User: The target is an NTP pyrophosphohydrolase MazG-like domain-containing protein from Archaeoglobus: MDYSQLAEKFIKEMYAKYMKRVNKPGNTPQPWYDFPREQLLSRLFEEIEELRGAVDKGDDENLKDELLDVANFCMYLWGKLTYLG

The starting antibody Fv, numbered sequentially along each chain, is: VH: EVQLQESGPSLVKPSQTLSLTCSVTGDSMLLSIWSWIRKFPGNKLEYMGYIILERFTVYHPSLKSRISITRDTSKNQYYLQLNSVTTEDTATYYCARGSSGYWGQGTSVTVSS VL: DIVLTQSPATLSVTPGDSVSLSCRASQSVDDYLHWYQQKSHESPRLLIKYADKLVSGIPSRFSGSGSGTDFTLSINSVETEDFGMYFCQQRYAEISTFGGGTKLEIK

Predicted starting complex, target first:
């Protein structure tokens, strides 16, 4: 599996995780528009806390799940800084 | 195991500055949100603010003019400073990490003449 | 500020009863709603995170539900150690807020 194939699989999983949030009633669908950069940074740190908890418990399934949340908030913050100001 | 411990005075006079220390063990302070929260008499909780990284702070709007949260990574500590206190600042003060369940035991502070 | 309104303010029950505690937000907080228990002279204890995720080590008689503005903490068959204060917290806004609490007390 090369880099491109791995990236496609990971992005698909990130999108699936995003869609679970979007499909809940009352959810905000576009965090990169909806939150200022400081709040996106704060949420990224919150997801890192969840990731650390999964590592501490040796819970690999939850660790994979939290990696998707961290990656999505990295992408939201990066996208905001790059395209939206 | 992560542990947080508040320390500071239990009695402060009105108009003085309240200064509290949170000592952290079992964790480095690099990639977390470090908060101060207080519980008033009558069981009301107020989120006072937090610090991330070296200097990114967010404060409750009602406290913004008189609150300061700082950290010293070399001592594995972070601090609350609340200026110009009144009797309405009498509360139990907690330090806490992130959105997880890591809270200090709390320290009771009375503001009284 | 996002206001969280908890009801009822006090809930008197007998051990073995099942109860539901309400938290209503003044605007949507998505699923960024957490539940805490606080007993006298103790620090708050996180029970439920992100509306419905049970924290490791918390008894399975606790559960959470809701999204957006209306949230519920449920305790199936209350035990004597469950009496105390319960708070909801939103972490959707830049500054978090707490509900006024529900006191769960023995009848």
């Amino acid at each position: 599996m090369d880099y491109s194939q791995l990236a496609e699989k990971f992005i698909k999983e990130m999108y699936a995780k995003y869609m679970k949030r979007v499909n809940k009633p009352g959810n905000t669908p576009q965090p990169w528009y909806d939150f200022p950069r400081e709040q996106l940074l704060s949420r990224l740190f919150e997801e890192i806390e969840e990731l650390r908890g999964a590592v501490d418990k040796g819970d690999d399934e939850n660790l994979k799940d939290e990696l998707l949340d961290v990656a999505n908030f990295c992408m939201y913050l990066w996208g905001k800084l790059t395209y939206l100001g | 195991e992560v542990q947080l411990q508040e320390s500071g005075p239990s009695l402060v006079k009105p108009s003085q500055t309240l200064s509290l220390t949170c000592s952290v063990t079992g964790d480095s302070m690099l990639l977390s949100i470090w908060s101060w929260i207080r519980k008033f008499p009558g069981n009301k909780l107020e989120y006072m603010g937090y610090i991330i990284l070296e200097r990114f702070t967010v404060y409750h709007p009602s406290l913004k003019s008189r609150i300061s949260i700082t950290r010293d990574t070399s001592k594995n500590q972070y601090y609350l400073q609340l200026n110009s206190v009144t009797t309405e600042d009498t509360a139990t003060y907690y330090c806490a990490r992130g959105s997880s369940g890591y809270w200090g035991q709390g320290t009771s502070v009375t503001v009284s003449s | 500020d996002i206001v969280l309104t908890q009801s009822p303010a006090t809930l008197s029950v007998t051990p073995g009863d099942s109860v539901s505690l309400s938290c209503r937000a003044s605007q949507s907080v998505d699923d960024y709603l957490h539940w805490y228990q606080q007993k006298s002279h103790e620090s708050p204890r996180l029970l439920i995170k992100y509306a419905d995720k049970l924290v490791s080590g918390i008894p399975s008689r606790f559960s959470g539900s809701g999204s957006g503005t209306d949230f519920t903490l449920s305790i199936n068959s209350v035990e004597t150690e469950d009496f105390g204060m319960y708070f909801c917290q939103q972490r959707y806004a830049e500054i978090s807020t707490f509900g006024g609490g529900t006191k769960l007390e023995i009848k």

Expert: All structures and outcomes here are predicted by a model, not measured.

User: What does asparagine in place of light-chain Ala93 do?

Expert: Ala93, in CDR-L3, only grazes target Gln39 and Arg43. Predicted affinity stays about level, so the starting design remains the running best. Asparagine is just as loosely engaged, and a new contact between heavy-chain Phe56 and target Glu38 brings no evident benefit.

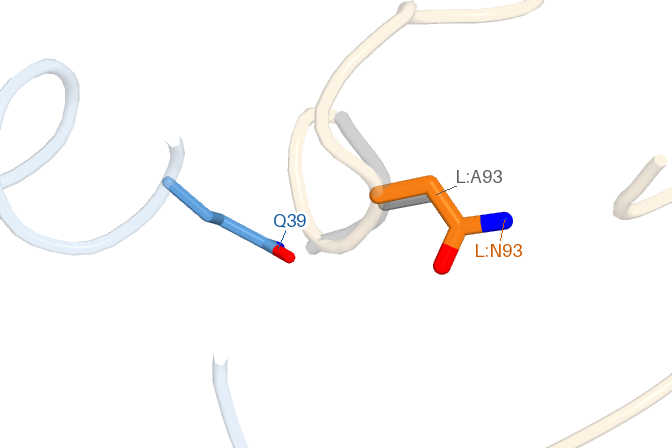
Asparagine (orange) in place of light-chain Ala93 (gray), with target Gln39 in blue. These views use one predicted model apiece and draw its polar contacts as dashes; the text follows the consensus of the predictions, so the two can differ.

User: And leucine in place of light-chain Glu94?

Expert: This CDR-L3 glutamate brushes target Glu38 and Gln39. The mutation is predicted to strengthen binding, and the variant becomes the running best. Leucine rests against both residues, and heavy-chain Phe56 meets Glu38, though heavy-chain Leu31 and Ile33 lose touch with target Phe45 and Ser42, respectively. The gain probably comes from closer packing and from removing a negative charge beside Glu38.

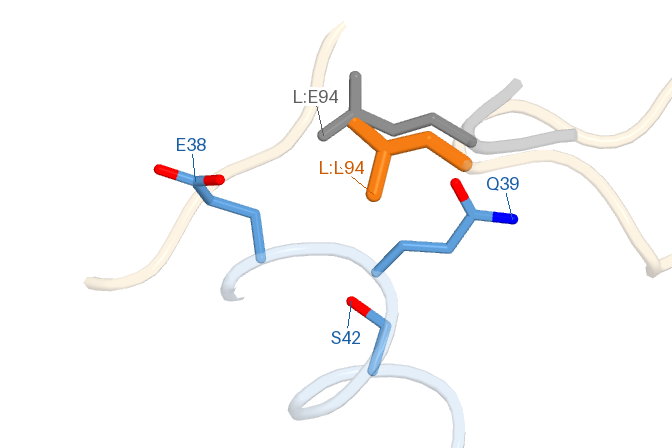
Leucine in place of light-chain Glu94, with target Glu38, Gln39 and Ser42.

User: What about arginine in place of light-chain Tyr32?

Expert: Tyr32, in CDR-L1, hydrogen-bonds to target Arg21 and lies against both it and Arg43. The swap is predicted to be harmless, but is not kept. Arginine still leans on Arg43 and forms salt bridges with target Glu46 and Glu47. Repulsion from the two target arginines may cancel that attraction.

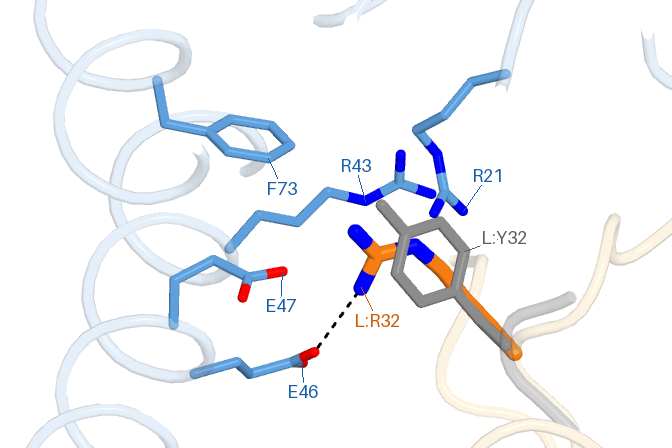
Arginine in place of light-chain Tyr32, with target Arg21, Arg43, Glu46 and Glu47.

User: How does isoleucine in place of heavy-chain Ser32 fare?

Expert: This CDR-H1 serine hydrogen-bonds to target Glu49 and Arg52. Predicted affinity falls, so serine stays. Isoleucine presses against the same pair without hydrogen bonds, and a bulky, branched hydrocarbon may fit poorly beside these charged side chains.

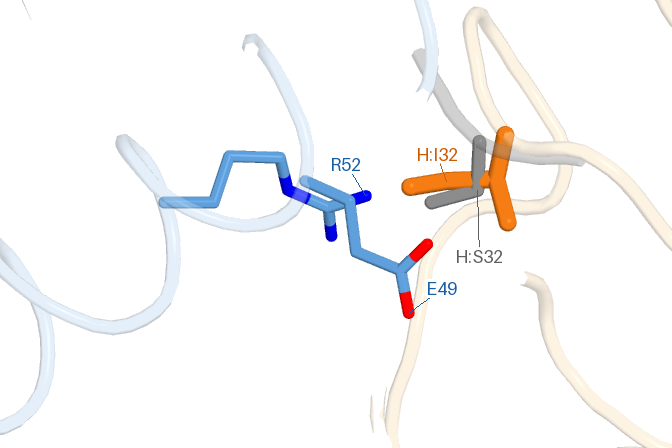
Isoleucine in place of heavy-chain Ser32, with target Glu49 and Arg52.

User: And proline in place of heavy-chain Ile33?

Expert: Ile33, also in CDR-H1, sits against target Phe45 and Glu46. Little changes in predicted affinity, and the running best stands. Proline only skims those residues and Glu49, while heavy-chain Tyr50 stops packing against target Ser42. The isoleucine's close fit appears dispensable.

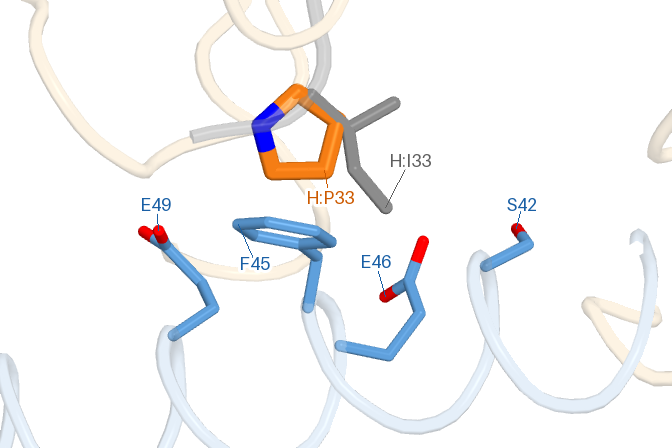
Proline in place of heavy-chain Ile33, with target Ser42, Phe45, Glu46 and Glu49.

User: What happens with valine in place of light-chain Tyr32?

Expert: The tyrosine lies along target Arg21 and Arg43, hydrogen-bonding to the former. Valine is expected neither to help nor to hurt, so tyrosine remains. The smaller side chain gives up Arg21 but stays against Arg43, although light-chain Arg91 loses its backbone hydrogen bond to that residue. Neither the ring nor its hydroxyl seems essential.

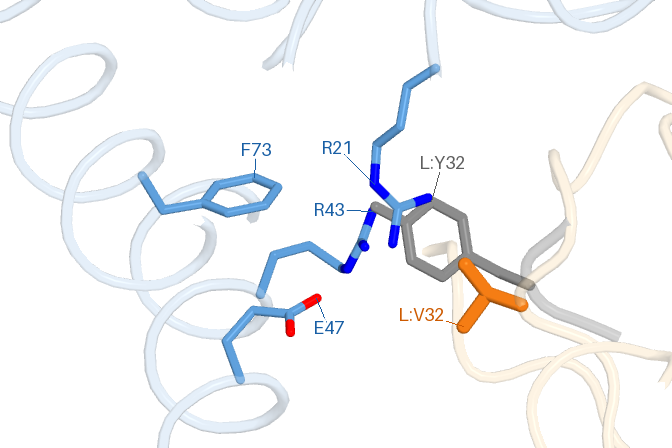
Valine in place of light-chain Tyr32, with target Arg21, Arg43, Glu47 and Phe73.

User: And serine in place of heavy-chain Tyr50?

Expert: This CDR-H2 tyrosine touches target Ser42 and hydrogen-bonds to it. Predicted affinity holds roughly steady, leaving the running best as it is. Serine makes no lasting contact with the target, which suggests that the link to Ser42 contributes little.

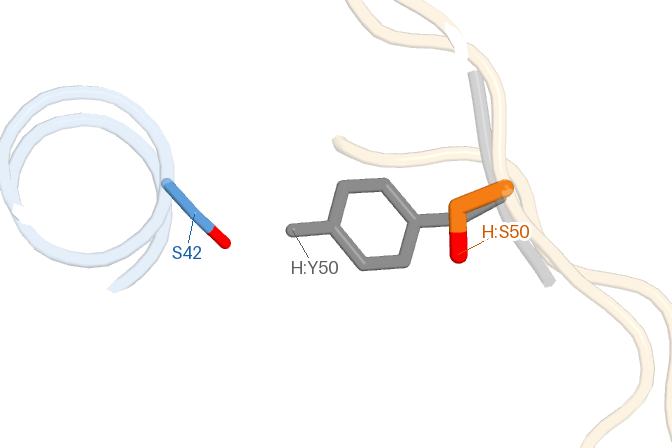
Serine in place of heavy-chain Tyr50, with target Ser42.

User: What about alanine in place of heavy-chain Ser32?

Expert: The serine makes hydrogen bonds to target Glu49 and Arg52. Predicted affinity rises, and alanine joins light-chain Leu94 in the running best. It lightly touches target Phe45, Glu49 and Arg52, while light-chain Asp30 gains a salt bridge to target Arg21. Alanine and isoleucine both forfeit the hydrogen bonds, so small size probably matters more than polarity here, though the local contacts do not explain the gain itself.

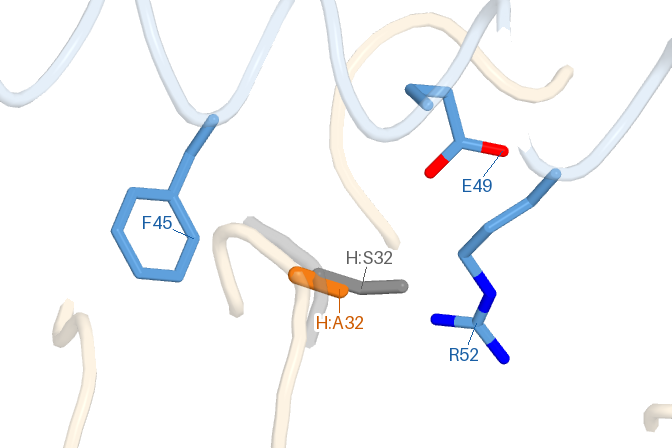
Alanine in place of heavy-chain Ser32, with target Phe45, Glu49 and Arg52.

User: What does histidine in place of heavy-chain Leu31 do?

Expert: Leu31, in CDR-H1, has a backbone hydrogen bond to target Arg52. The mutation is expected to hurt and is dropped. Histidine preserves that bond, but heavy-chain Ser100 loses contact with target Glu49, and light-chain Asp30 trades its salt bridge with target Arg21 for a hydrogen bond to the backbone of target Thr28. Nothing at the mutated position clearly accounts for the decline.

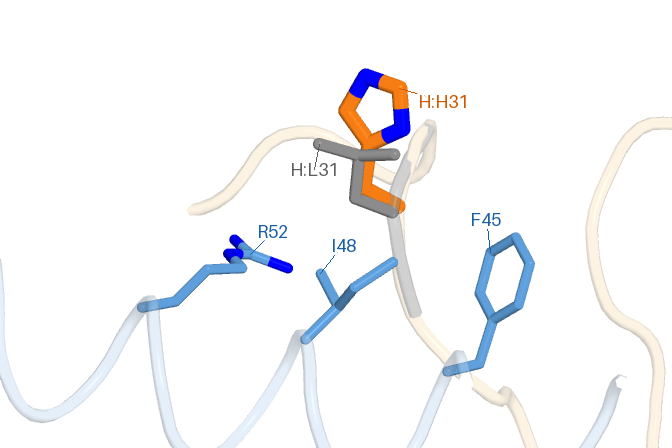
Histidine in place of heavy-chain Leu31, with target Phe45, Ile48 and Arg52.

User: And glutamate in place of light-chain Leu94?

Expert: Leucine nestles against target Glu38 and Gln39. Restoring the original residue is predicted to weaken binding greatly, so leucine stays. Glutamate hardly reaches either neighbour, and light-chain Arg91 loses its packing against target Glu46. This supports the idea that the patch prefers an uncharged, close-fitting side chain to another acid.

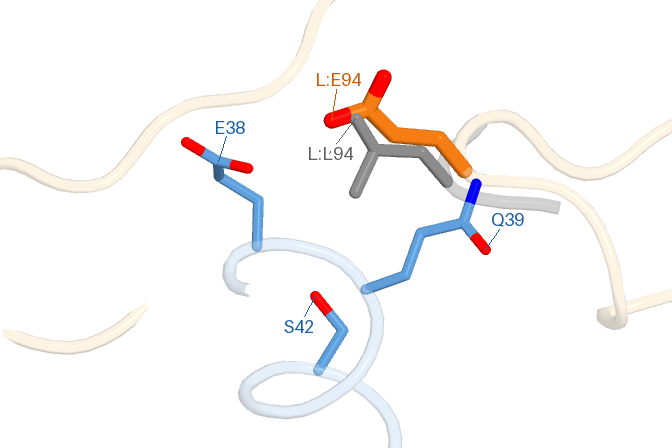
Glutamate in place of light-chain Leu94, with target Glu38, Gln39 and Ser42.

User: How about leucine in place of light-chain Ser28?

Expert: Ser28, in CDR-L1, hydrogen-bonds to the backbone of Gly26 in a target loop. The mutation is predicted to be neutral and is not carried forward. Leucine merely grazes target Asn27, and light-chain Ser67 loses its bond to the backbone of target Pro25. These hydrogen bonds may be worth little because water can replace them.

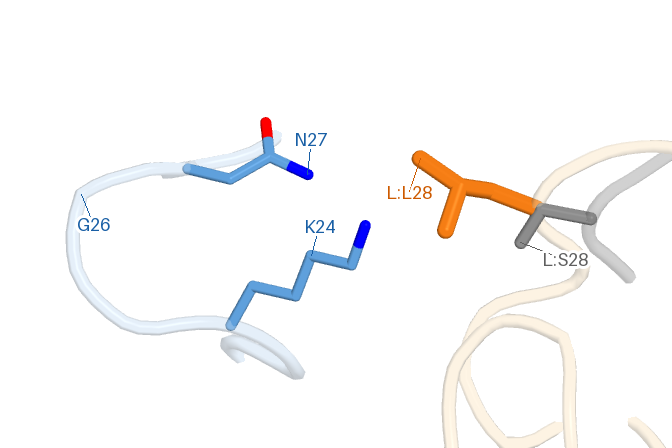
Leucine in place of light-chain Ser28, with target Lys24, Gly26 and Asn27.

User: And glutamate in place of heavy-chain Asp27?

Expert: This CDR-H1 aspartate forms a salt bridge with target Arg52. Predicted affinity decreases, and aspartate is retained. Glutamate keeps the bridge, but target Glu49 loses both its salt bridge to heavy-chain Arg97 and its packing with heavy-chain Ser100, gaining a backbone hydrogen bond from heavy-chain Ser99. The extra length may unsettle the neighbouring charge network.

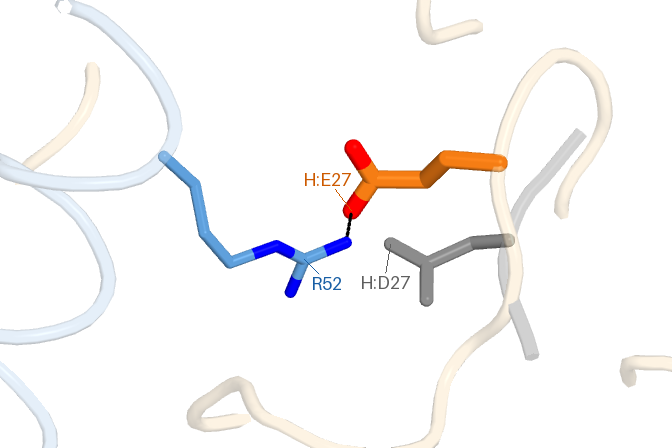
Glutamate in place of heavy-chain Asp27, with target Arg52.

User: What about tyrosine in place of heavy-chain Arg97?

Expert: Arg97, in CDR-H3, pairs with target Glu49 while sitting near the like charge of target Arg52. This variant is predicted to bind more weakly and is set aside. Tyrosine scarcely meets Glu49, and heavy-chain Leu31 loses its bond to Arg52. Heavy-chain Met29 settles against target Ile48, Glu49 and Arg52, but that apparently cannot make up for the lost salt bridge.

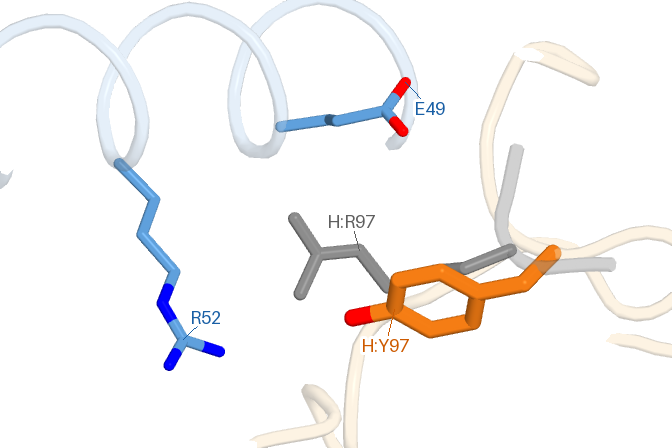
Tyrosine in place of heavy-chain Arg97, with target Glu49 and Arg52.

User: And lysine in place of light-chain Tyr92?

Expert: This CDR-L3 tyrosine hydrogen-bonds to target Thr28, rests on target Phe35 and bonds through its backbone to target Gln39. Lysine is expected to help, and it enters the running best. It keeps all those contacts, while light-chain Asp30 now lies against Thr28 and hydrogen-bonds to its backbone and side chain. The slimmer, positive lysine may let that aspartate settle closer to the target loop.

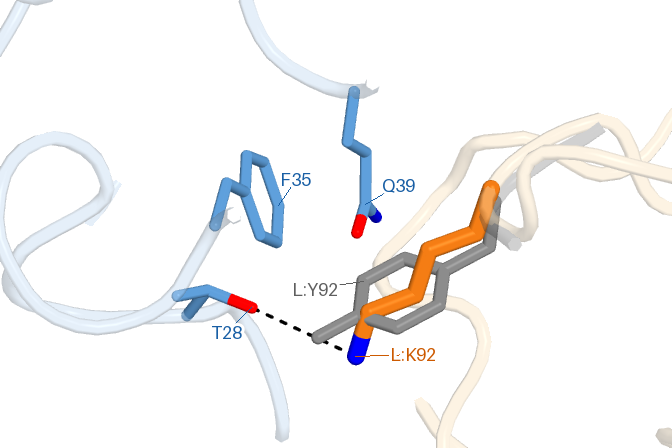
Lysine in place of light-chain Tyr92, with target Thr28, Phe35 and Gln39.

User: What does serine in place of light-chain Tyr32 do?

Expert: Tyr32 still contacts target Arg21 and Arg43, with a hydrogen bond to Arg21. Predicted affinity falls sharply, so tyrosine stays. Serine hydrogen-bonds to Arg43 but packs against neither arginine, and light-chain Lys92 loses its bond to target Thr28. Tyrosine, arginine and valine all have enough bulk to lie against Arg43, which may be the requirement, although the latter two were compared on an earlier running best.

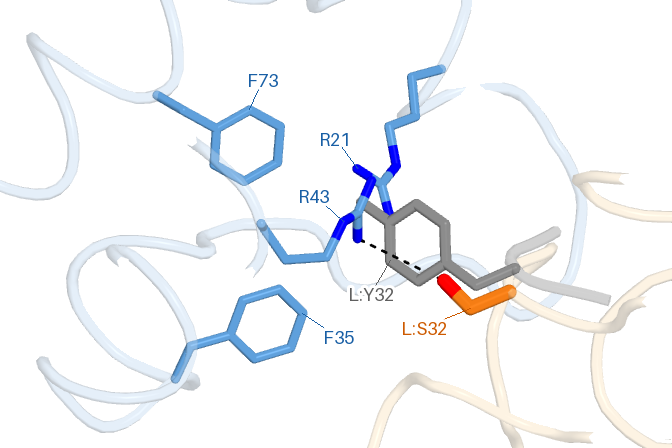
Serine in place of light-chain Tyr32, with target Arg21, Phe35, Arg43 and Phe73.

User: How about isoleucine in place of heavy-chain Leu30?

Expert: Leu30, in CDR-H1, makes only glancing contact with target Phe45. Predicted affinity is essentially unchanged, and leucine remains. Isoleucine is equally peripheral, so the similar side chain probably has little to alter.

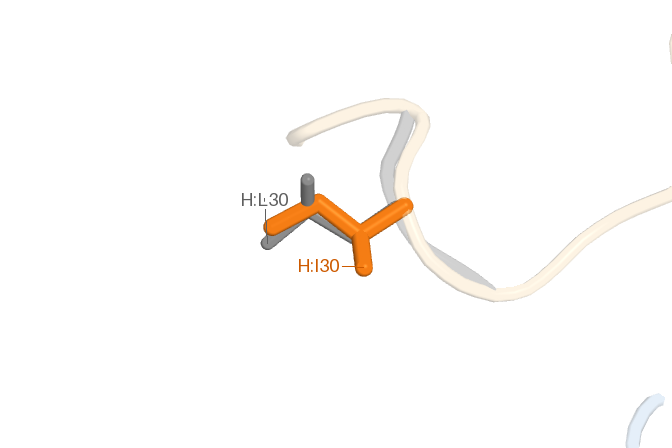
Isoleucine in place of heavy-chain Leu30, with no target residue near enough to be drawn.

User: And arginine in place of heavy-chain Ser100?

Expert: This CDR-H3 serine sits against target Glu49. The mutation is predicted to be harmful and is not kept. Arginine maintains that contact and adds a salt bridge to target Asp56, so the contacts do not explain the result. Immobilizing a long side chain and stripping water from its charge may cost more than the bridge returns.

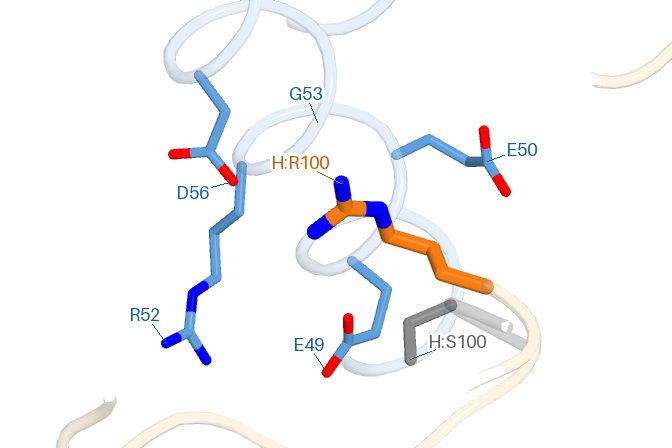
Arginine in place of heavy-chain Ser100, with target Glu49, Glu50, Arg52 and Asp56.

User: Which design is best overall?

Expert: It carries leucine in place of light-chain Glu94, alanine in place of heavy-chain Ser32 and lysine in place of light-chain Tyr92: VH: EVQLQESGPSLVKPSQTLSLTCSVTGDSMLLAIWSWIRKFPGNKLEYMGYIILERFTVYHPSLKSRISITRDTSKNQYYLQLNSVTTEDTATYYCARGSSGYWGQGTSVTVSS VL: DIVLTQSPATLSVTPGDSVSLSCRASQSVDDYLHWYQQKSHESPRLLIKYADKLVSGIPSRFSGSGSGTDFTLSINSVETEDFGMYFCQQRKALISTFGGGTKLEIK

Its predicted affinity is far above that of the starting design, and confidence in the modelled interface is moderate.

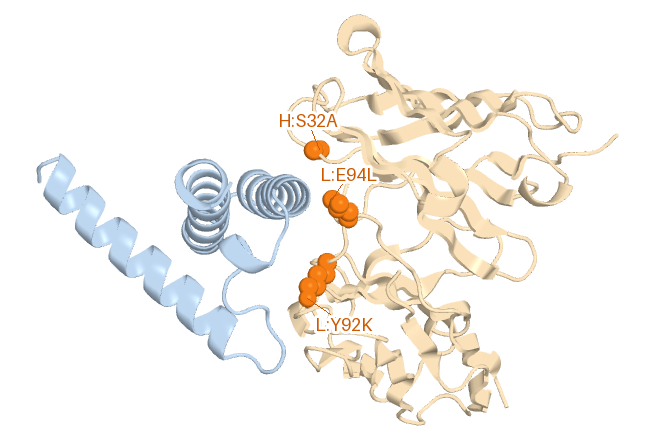
The final complex, with the target pale blue, the binder pale orange and the side chains that differ from the start as orange spheres.

User: What does this target want from a binder?

Expert: On the light chain, the predictions favor a nonpolar side chain such as leucine at position 94, against target Glu38 and Gln39, and enough bulk at position 32 to cover target Arg43. Lysine is preferred to tyrosine at light-chain position 92, beside target Thr28 and Phe35. Complementary charges surround these, though no variant tests them: light-chain Asp30 and Asp31 face the target's Arg21 and Lys24 patch, while light-chain Arg91 and Lys49 pair with target Glu46 and Glu50.

On the heavy chain, they favor the short acid Asp27 for target Arg52, the positive Arg97 for target Glu49, and a small alanine at position 32. Heavy-chain Ile33, Ile52 and Leu53 cover target Phe45, although Ile33 tolerates proline.

The predictions weigh most heavily against glutamate at light-chain position 94 and serine at light-chain position 32. They also discourage larger replacements at heavy-chain positions 27, 31, 32 and 100, around target Glu49 and Arg52, even when a salt bridge is kept or added.